The target was the UPF0102 protein GLUCOINTEAF2_0202038 from Komagataeibacter, possibly a single domain of it: MTQQDARPAQTGRQRRGRRAFSDGMAAERLAIADLQARGWRVLLHRARTRWGEVDIVALRAGCLMFAEIKARPSLLAAGEAIRPSQVARIMNAAQFLCAANPDWAYDSIRFDVGAVLPGNVVEWIPDAFRQY

The starting binder was an antibody Fv: VH: EVQLQQSGAEIVRSGASVKLSCAASGFSLEDLFMHWVKQRPEQGLEWIGWIDPSQPLRAYAPKFQGKATMTADTSSNTAYLQLSRLTSEDTAVYFCNGERETDDGFIFDYWGQGTTLTVSS VL: DVLMTQTPLSLPVSLGDQASISCRSSQSVLGGDGNSYLEWYLQKPGQSPKLLIYKASNRFSGVPDRFSGSGSGTDFTLKISRVEAEDLGVYYCFQSMQLPFTFGGGTKLEIK

In silico complex, binder last:
């Protein structure tokens, strides 16, 4: 039985950041590559706000997209993971990020979910937060 | 112990620039959002802006656009506030203020001791 | 910008009195998550501001339970149930919902 743990206590942000990096970075890198292949310019990755992180902010043809990346067994499961509190969080974060980056040139804003499925397949639920 | 230690008092000529510092000890600057606050006696506290040292993302109050420049150097664990084209309106105490994530949300619980800036004619 | 109006500007008290300070915002500081992003600070002469209350009603660690915050949206109140000498100073409300973040004008709690 190991009684380990001489490490100094870390802040909650340090622990969450390190765990999120190791758990979700591969899925997010796949999603970024897929967006770039579709002509999106990725503006931010893991953008911190007081309402949490926004996984991806990207721009294409005047559309500014805020995306959450979910690794799930199916597209249906990724869509079912969207919660009303997550909707409110991402909308607050988007308003803040737009105000902090007034030089972003866009005509519209969209909130998408990127699903990373088995076999490293990336599929998208565009405008996924509208139904809330 | 977590501390934000600010640079010492400055007396600077009108028209010049100054760079104020806020050094973190006991934690990584990357774990905070860093805010800067100005205090003149008659006007109370004014929010200057906010910087995320972990990613180059920042915002300024409109009054300080073009006046203030916030930067951070994570290798020295120090945040900076540069003020340009100084006038008597810039004479004030300047505070750095750390906002950190806790289980209860984001909290503005770390304050530097303040740096007094005096702008001479 | 969100204008934060504090009343009164000066609040003379005797030690042991209850004190009540009001803060009104010109726009709602209620987030979509249901929290009001309003903080209260105390600043004593020659010192940095110190956090008392966050998210309108949550007492920061180490703050005595005689301090309480209430309100939501646009109208907020800080109460001190029994004023002690260490409570004297200037109280500021602060909204952290909308850029630019803004302070109230301050309320000086002082001895009659």
């Amino acid at each position: 039985m190991t009684q380990q743990d001489a490490r100094p206590a870390q802040t909650g942000r340090q622990r969450r950041g390190r765990r999120a990096f190791s758990d979700g970075m591969a899925a997010e890198r796949l999603a970024i590559a897929d967006l770039q292949a579709r002509g999106w310019r990725v503006l931010l990755h893991r953008a911190r706000t007081r309402w949490g992180e926004v996984d991806i902010v990207a721009l294409r043809a005047g559309c500014l997209m805020f995306a959450e990346i979910k690794a799930r067994p199916s597209l249906l499961a990724a869509g079912e993971a969207i919660r009303p509190s997550q909707v409110a969080r991402i909308m607050n974060a988007a308003q803040f990020l737009c105000a902090a980056n007034p030089d972003w040139a866009y005509d519209s804003i969209r909130f998408d979910v990127g699903a990373v499925l088995p076999g490293n397949v990336v599929e998208w639920i565009p405008d996924a937060f509208r139904q809330y | 112990e977590v501390q934000l230690q600010q640079s010492g008092a400055e007396i600077v000529r009108s028209g010049a620039s100054v760079k104020l510092s806020c050094a973190a000890s006991g934690f990584s600057l990357e774990d905070l959002f860093m805010h800067w606050v100005k205090q003149r006696p008659e006007q109370g506290l004014e929010w200057i802006g906010w910087i995320d040292p972990s990613q180059p993302l920042r915002a300024y109050a409109p009054k300080f656009q073009g006046k203030a420049t916030m930067t951070a150097d994570t290798s020295s664990n120090t945040a900076y506030l540069q003020l340009s084209r100084l006038t008597s309106e810039d004479t004030a105490v300047y505070f750095c203020n750390g906002e950190r994530e806790t289980d209860d949300g984001f909290i503005f619980d770390y304050w530097g001791q303040g740096t007094t800036l005096t702008v001479s004619s | 910008d969100v204008l934060m109006t504090q009343t009164p500007l000066s609040l003379p008290v005797s030690l042991g009195d209850q004190a009540s300070i009001s803060c009104r915002s010109s726009q709602s500081v209620l987030g979509g998550d249901g929290n009001s992003y309003l903080e209260w600070y105390l600043q004593k002469p020659g010192q940095s501001p110190k956090l008392l209350i966050y998210k309108a009603s949550n007492r920061f660690s180490g703050v005595p339970d005689r301090f309480s915050g209430s309100g939501s949206g646009t109208d907020f109140t800080l109460k001190i149930s029994r004023v002690e000498a260490e409570d004297l100073g200037v109280y500021y409300c602060f909204q952290s919902m909308q850029l630019p973040f803004t302070f109230g004008g301050g309320t000086k709690l002082e001895i009659k």

Residues are numbered sequentially along each chain. Those marked VH or VL belong to the binder, and unmarked ones to the target. Every structure and binding effect described here was predicted by computation, and none was measured.

The site had a basic part and a nonpolar part. A strand carrying R48 and T49 ran into a loop bearing R50 and W51, while a helix presented F96, L97, A99 and A100. In the starting design, VH D52 formed a salt bridge with R48 and VH E99 formed another with R50, while VH F33 lay against R48, T49 and R50. VL Y37 held W51, and VH W50, VH A59 and VL L99 rested on the helix.

The first variant, VH S54->V, was probably a better binder. The serine in CDR-H2 had hydrogen-bonded to R48, and valine packed against that residue instead. Arginine offers a nonpolar stem as well as a charged tip, and covering it may have been worth more than a hydrogen bond that water could also supply. This became the best design so far and the parent of the variants that followed.

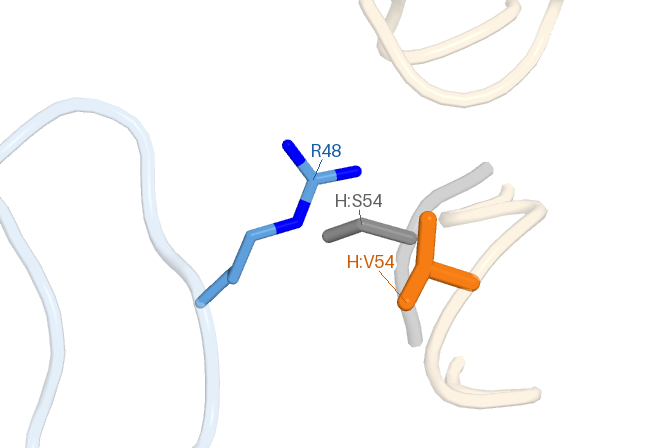
VH S54->V beside R48, with the old side chain in gray, the new one in orange and the target in blue. These views use one predicted model apiece and draw its polar contacts as dashes; the text follows the consensus of the predictions, so the two can differ.

Once VH D52->F and VH D103->T were in the sequence, predicted affinity was much lower. No reliable binding mode emerged, so the new side chains had no contacts to interpret. VH D52 had both packed on R48 and paired with its charge, whereas VH D103 had only grazed A9 and Q10. The missing salt bridge was the likelier cause, although the pair did not isolate it.

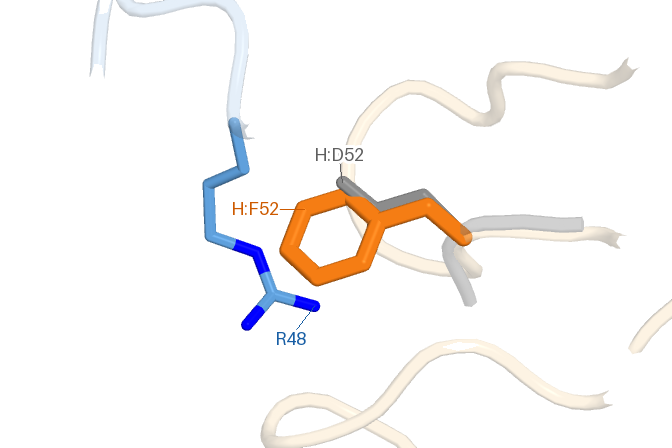
VH D52->F near R48, with the variant laid onto the earlier design's pose.

Given VH F108->R and VL L99->P, the model expected diminished binding. In CDR-H3, a ring that had packed on R50 gave way to a positive charge close to it, presumably a repulsive pairing. In CDR-L3, proline kept the leucine's contacts with F96 and A99 but not A100. VL M97 also left W51, while VH A59 gained contact with F96. Either mutation could have been responsible.

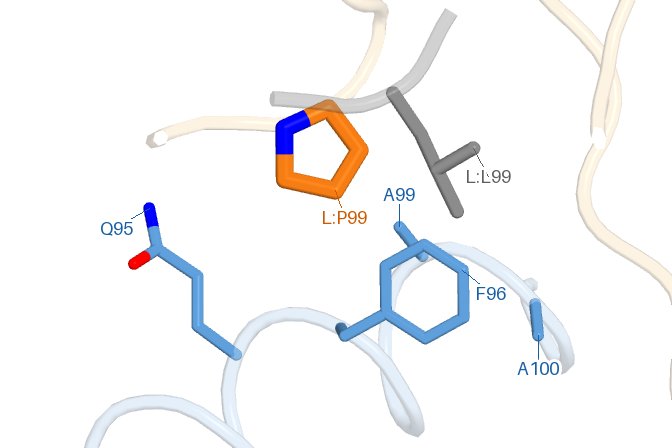
VL L99->P beside Q95, F96, A99 and A100.

The single mutation VH F33->D probably made a far worse binder. The CDR-H1 phenylalanine had spanned R48, T49 and R50, and with aspartate the complex could not be modelled with confidence. An acid might seem suited to two arginines, but its charge apparently could not replace the ring's broad surface.

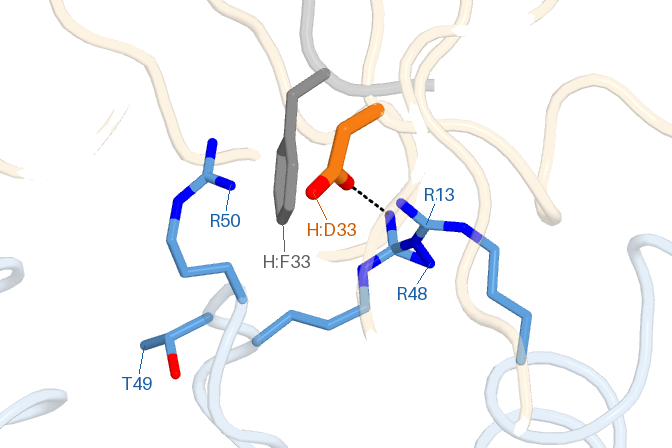
VH F33->D with R13, R48, T49 and R50.

With VH F33->W in place, computed affinity was again much lower. Tryptophan preserved aromatic character, yet no dependable pose was found. Since both a small acid and a larger ring fared badly, the position seemed to need phenylalanine's particular size and shape against the R48 to R50 stretch.

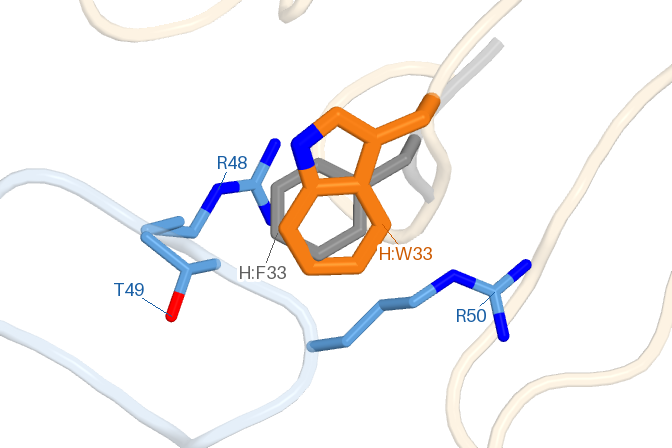
VH F33->W with R48, T49 and R50.

For VH D31->Y, the model expected weaker binding. The CDR-H1 aspartate had made no lasting contact, and tyrosine merely brushed R48, so the contacts did not explain the loss. Removing a negative charge near a basic surface may have contributed.

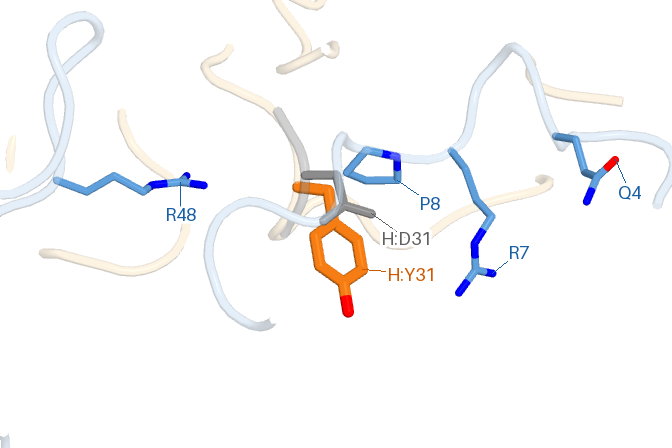
VH D31->Y with Q4, R7, P8 and R48.

A variant combining VH G26->S, VH L57->Q, VH F106->L and VH F108->G was probably a worse binder. VH position 26 stayed clear of the target. VH Q57 gained a hydrogen bond to N101, where leucine had made only glancing contacts, and VH L106 still packed on R50, but VH G108 no longer reached that arginine. The pose shifted, VH F33 lost R50, and VL Y37 lost its hydrogen bond to W51. One new polar contact seemingly could not offset a looser hold on the target's loop.

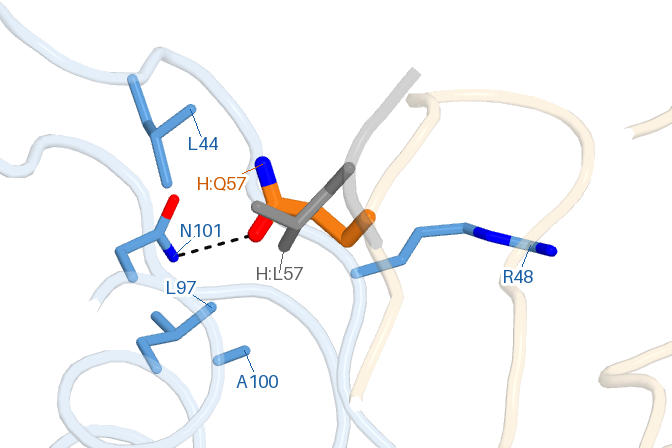
VH L57->Q with L44, R48, L97, A100 and N101.

Once VH F27->R, VH Q55->F, VL S96->T and VL Q98->T were introduced, predicted affinity fell steeply, leaving no trustworthy pose. VH Q55 had hydrogen-bonded to the backbone of H45, which a phenylalanine side chain cannot do. VL S96 had made two hydrogen bonds with R50, one involving backbone, and threonine's extra methyl may have crowded them. VH F27 had no steady contact and VL Q98 only skimmed Q95. The blame could not be apportioned.

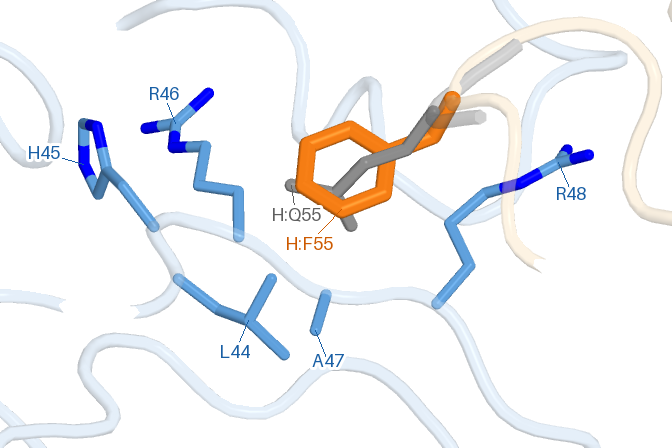
VH Q55->F with L44, H45, R46, A47 and R48.

Given VL L99->M alone, the model expected reduced binding. Methionine kept F96 and A99 but, like proline, lost A100, and the pose moved. Branched leucine probably fitted this patch of helix better than a flexible, unbranched chain of similar greasiness.

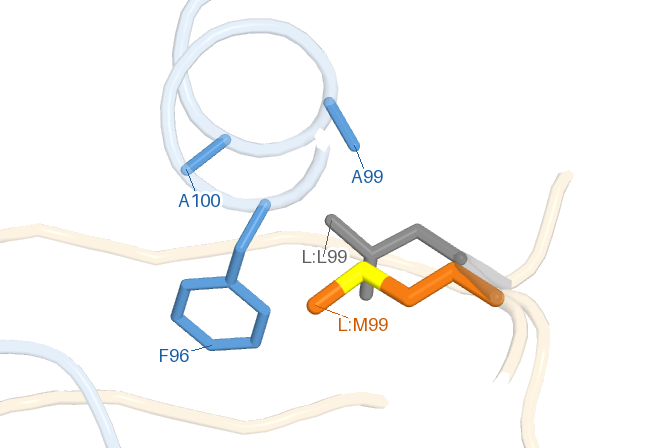
VL L99->M beside F96, A99 and A100.

The combination of VH S28->R, VH L57->F, VL S96->E and VL L99->Y was probably a far worse binder, and its placement on the target was uncertain. VH S28 had not engaged the target. The other mutations put rings in place of two leucines by the helix and a longer acid in place of the serine bonded to R50. Crowding was plausible at any of the three.

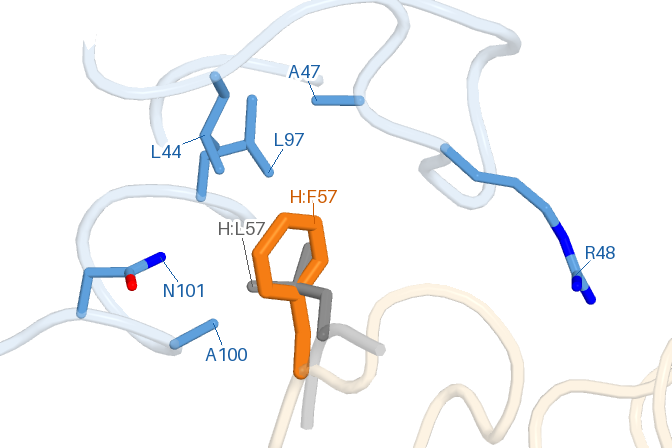
VH L57->F with L44, A47, R48, L97, A100 and N101.

With VH D104->L, VL D33->L, VL S96->D and VL L99->F, modelled affinity was much lower and no convincing complex formed. VH D104 had lacked a steady contact, and VL D33 had lightly touched W51, A88 and N92. As before, an acid replaced the serine at R50 and a ring replaced the leucine on the helix. Charge complementarity did not rescue either variant, though neither tested it alone.

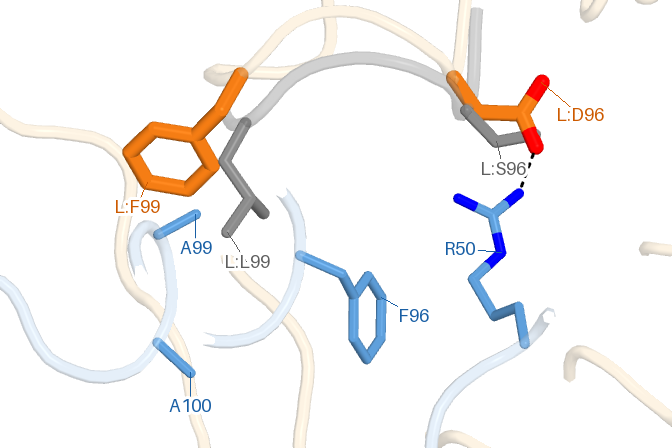
VL L99->F and VL S96->D with R50, F96, A99 and A100.

Given VH S28->P, VH F33->M, VH D103->N and VH F106->Y, the model expected sharply diminished binding and could not settle on a pose. VH positions 28 and 103 had contributed little or no contact, while both phenylalanines had packed on R50. The earlier single mutations made VH F33 the leading suspect, so this variant said little about tyrosine at VH position 106.

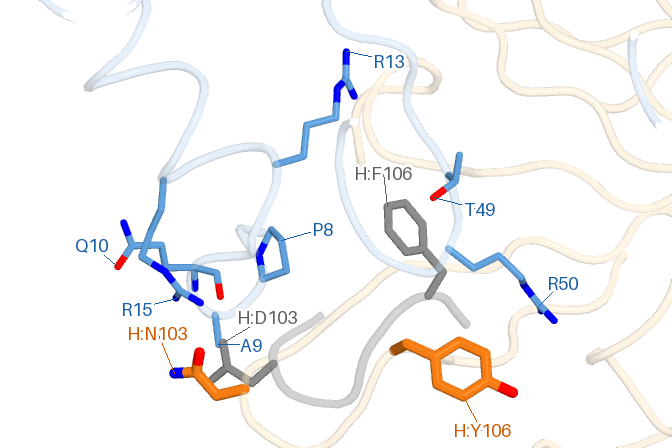
VH D103->N and VH F106->Y with P8, A9, Q10, R13, R15, T49 and R50.

VH D52->G on its own probably gave a far worse binder. Glycine removed both the salt bridge and the packing against R48, and no reliable pose remained. It may also have loosened CDR-H2, but together with the earlier phenylalanine variant, the result suggested that this aspartate anchored the interface.

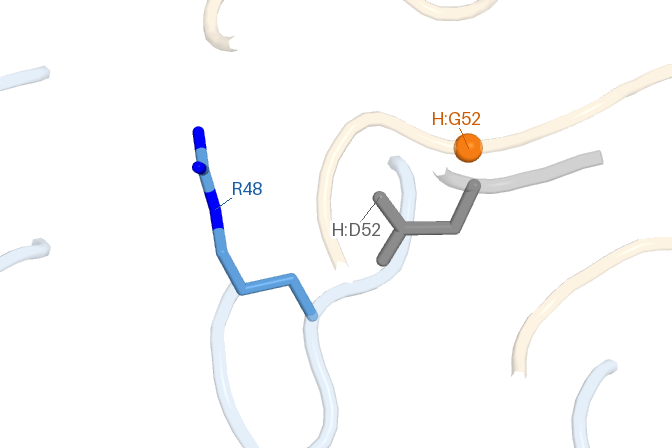
VH D52->G near R48.

Once VH F27->V, VH F33->L, VH V54->I and VL S96->N were present, predicted affinity was much lower, again without a credible pose. Although VH F27 had not contacted the target, the other three residues had all met R48 or R50. Leucine kept the hydrophobicity of VH F33 but not its flat face, a possible cause that the accompanying mutations left unproven.

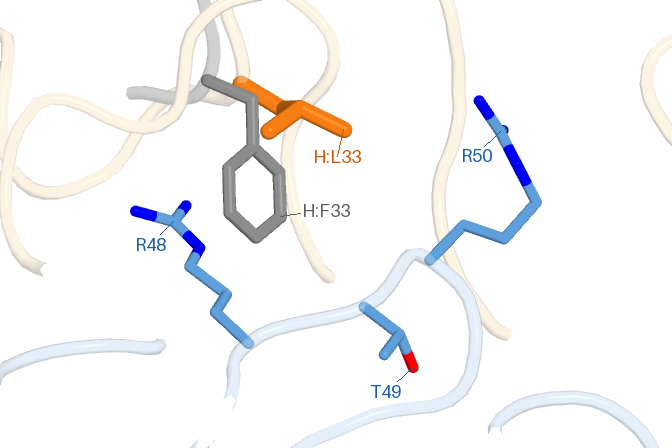
VH F33->L with R48, T49 and R50.

Given VH D104->E and VL G32->F, the model expected greatly improved binding. Neither acid at VH position 104 made a steady contact. In CDR-L1, however, a glycine that had scarcely reached A88 and N92 became a ring packed on A88, M91 and N92, with a backbone hydrogen bond to N92. VL D33 also gained a hydrogen bond to N92, and VH Q55 packed on A47. The contacts pointed to fuller coverage of the helix as the reason, although VL F32 was not tested alone. Both mutations were carried forward in the new best design so far.

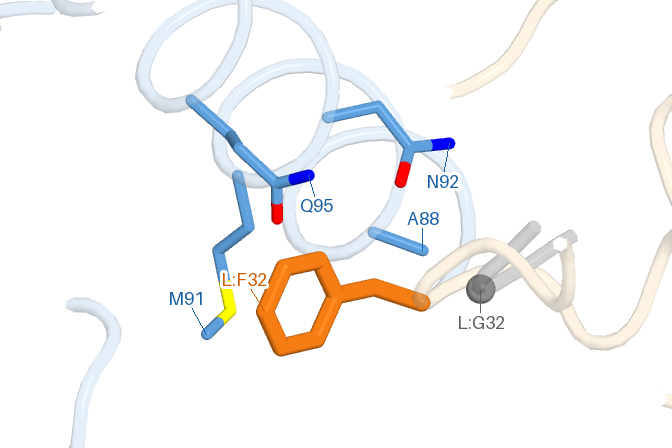
VL G32->F beside A88, M91, N92 and Q95.

On that background, VH F33->Y, VH D103->S, VL Y37->H and VL F101->K together probably made a far worse binder, with no secure pose. VH D103 had no steady contact, but VL Y37 had packed on and hydrogen-bonded to W51, and VL F101 had rested on F96. With VH F33 also altered, three aromatic contacts were disturbed at once, and any could have mattered.

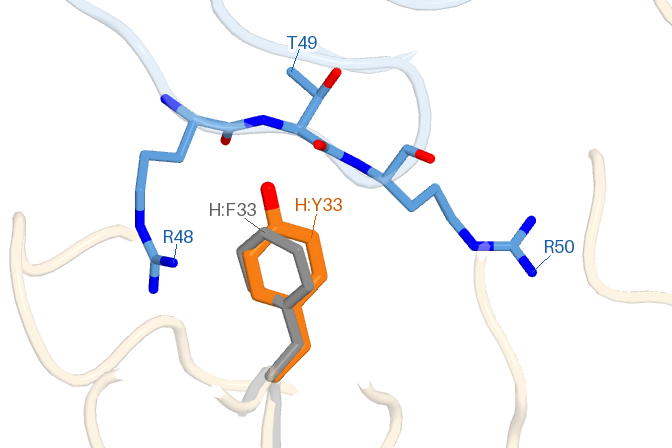
VH F33->Y with R48, T49 and R50, with the variant laid onto the earlier design's pose.

Once VH Q55->K, VH R58->K, VH F106->Y and VH F108->M were added to the best design so far, predicted affinity was higher. VH K55 hydrogen-bonded to the backbone of H45, where glutamine had been packing on A47 and R48. VH K58, like the arginine before it, only grazed A100. VH Y106 kept its ring on R50, whereas VH M108 made only slight contact there. VH D52 gained packing on R48, while VH F33 and VH E99 stopped packing on R50, though the latter kept its salt bridge. Lysine's reach to the backbone may have helped, but no single mutation could be credited. All four were kept.

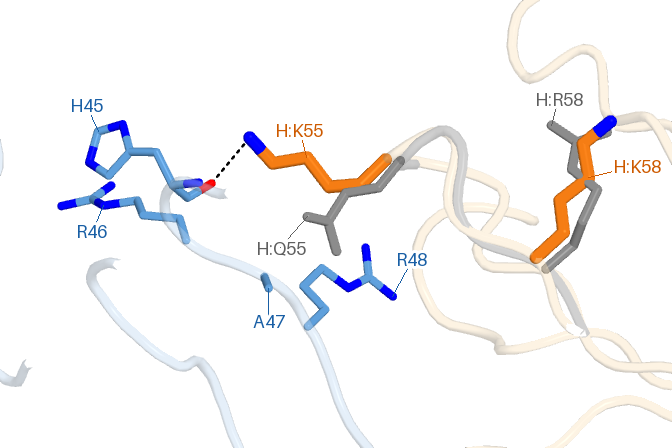
VH Q55->K and VH R58->K with H45, R46, A47 and R48.

This variant was the best overall, with a confidently modelled interface and far better predicted binding than the start. It carried VH S54->V, Q55->K, R58->K, D104->E, F106->Y and F108->M, along with VL G32->F: VH: EVQLQQSGAEIVRSGASVKLSCAASGFSLEDLFMHWVKQRPEQGLEWIGWIDPVKPLKAYAPKFQGKATMTADTSSNTAYLQLSRLTSEDTAVYFCNGERETDEGYIMDYWGQGTTLTVSS VL: DVLMTQTPLSLPVSLGDQASISCRSSQSVLGFDGNSYLEWYLQKPGQSPKLLIYKASNRFSGVPDRFSGSGSGTDFTLKISRVEAEDLGVYYCFQSMQLPFTFGGGTKLEIK

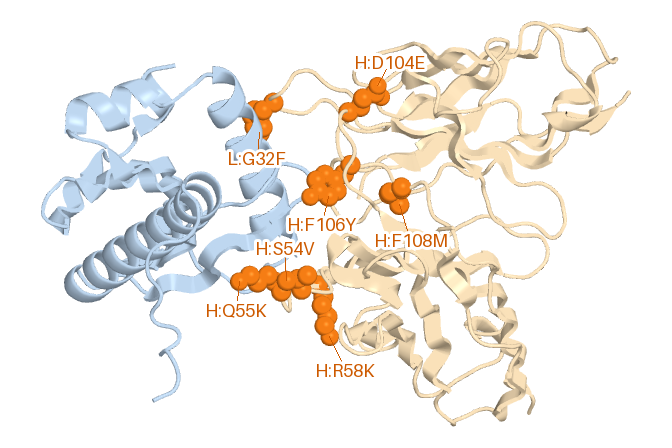
The whole final complex, with the target in pale blue, the binder in pale orange and the side chains that differ from the start as orange spheres.

For this target, the predictions favored meeting each of the two arginines with both an acid and a packing surface. R48 was served by aspartate at VH 52, valine at VH 54 and phenylalanine at VH 33, and R50 by glutamate at VH 99, a ring at VH 106 and a small serine at VL 96. The favored design also had tyrosine at VL 37 against W51 and a hydrogen-bond donor at VH 55 for the H45 backbone. Along the helix, the predictions favored nonpolar cover, with phenylalanine at VL 32, leucine at VL 99, and VH W50 and VL F101 on F96. They most clearly disfavored replacing VH F33 or VH D52, and more moderately VL L99 or VH D31. Positive charge beside R50 and substitutions at VL S96 also appeared only in variants predicted to bind less well, though always alongside other mutations.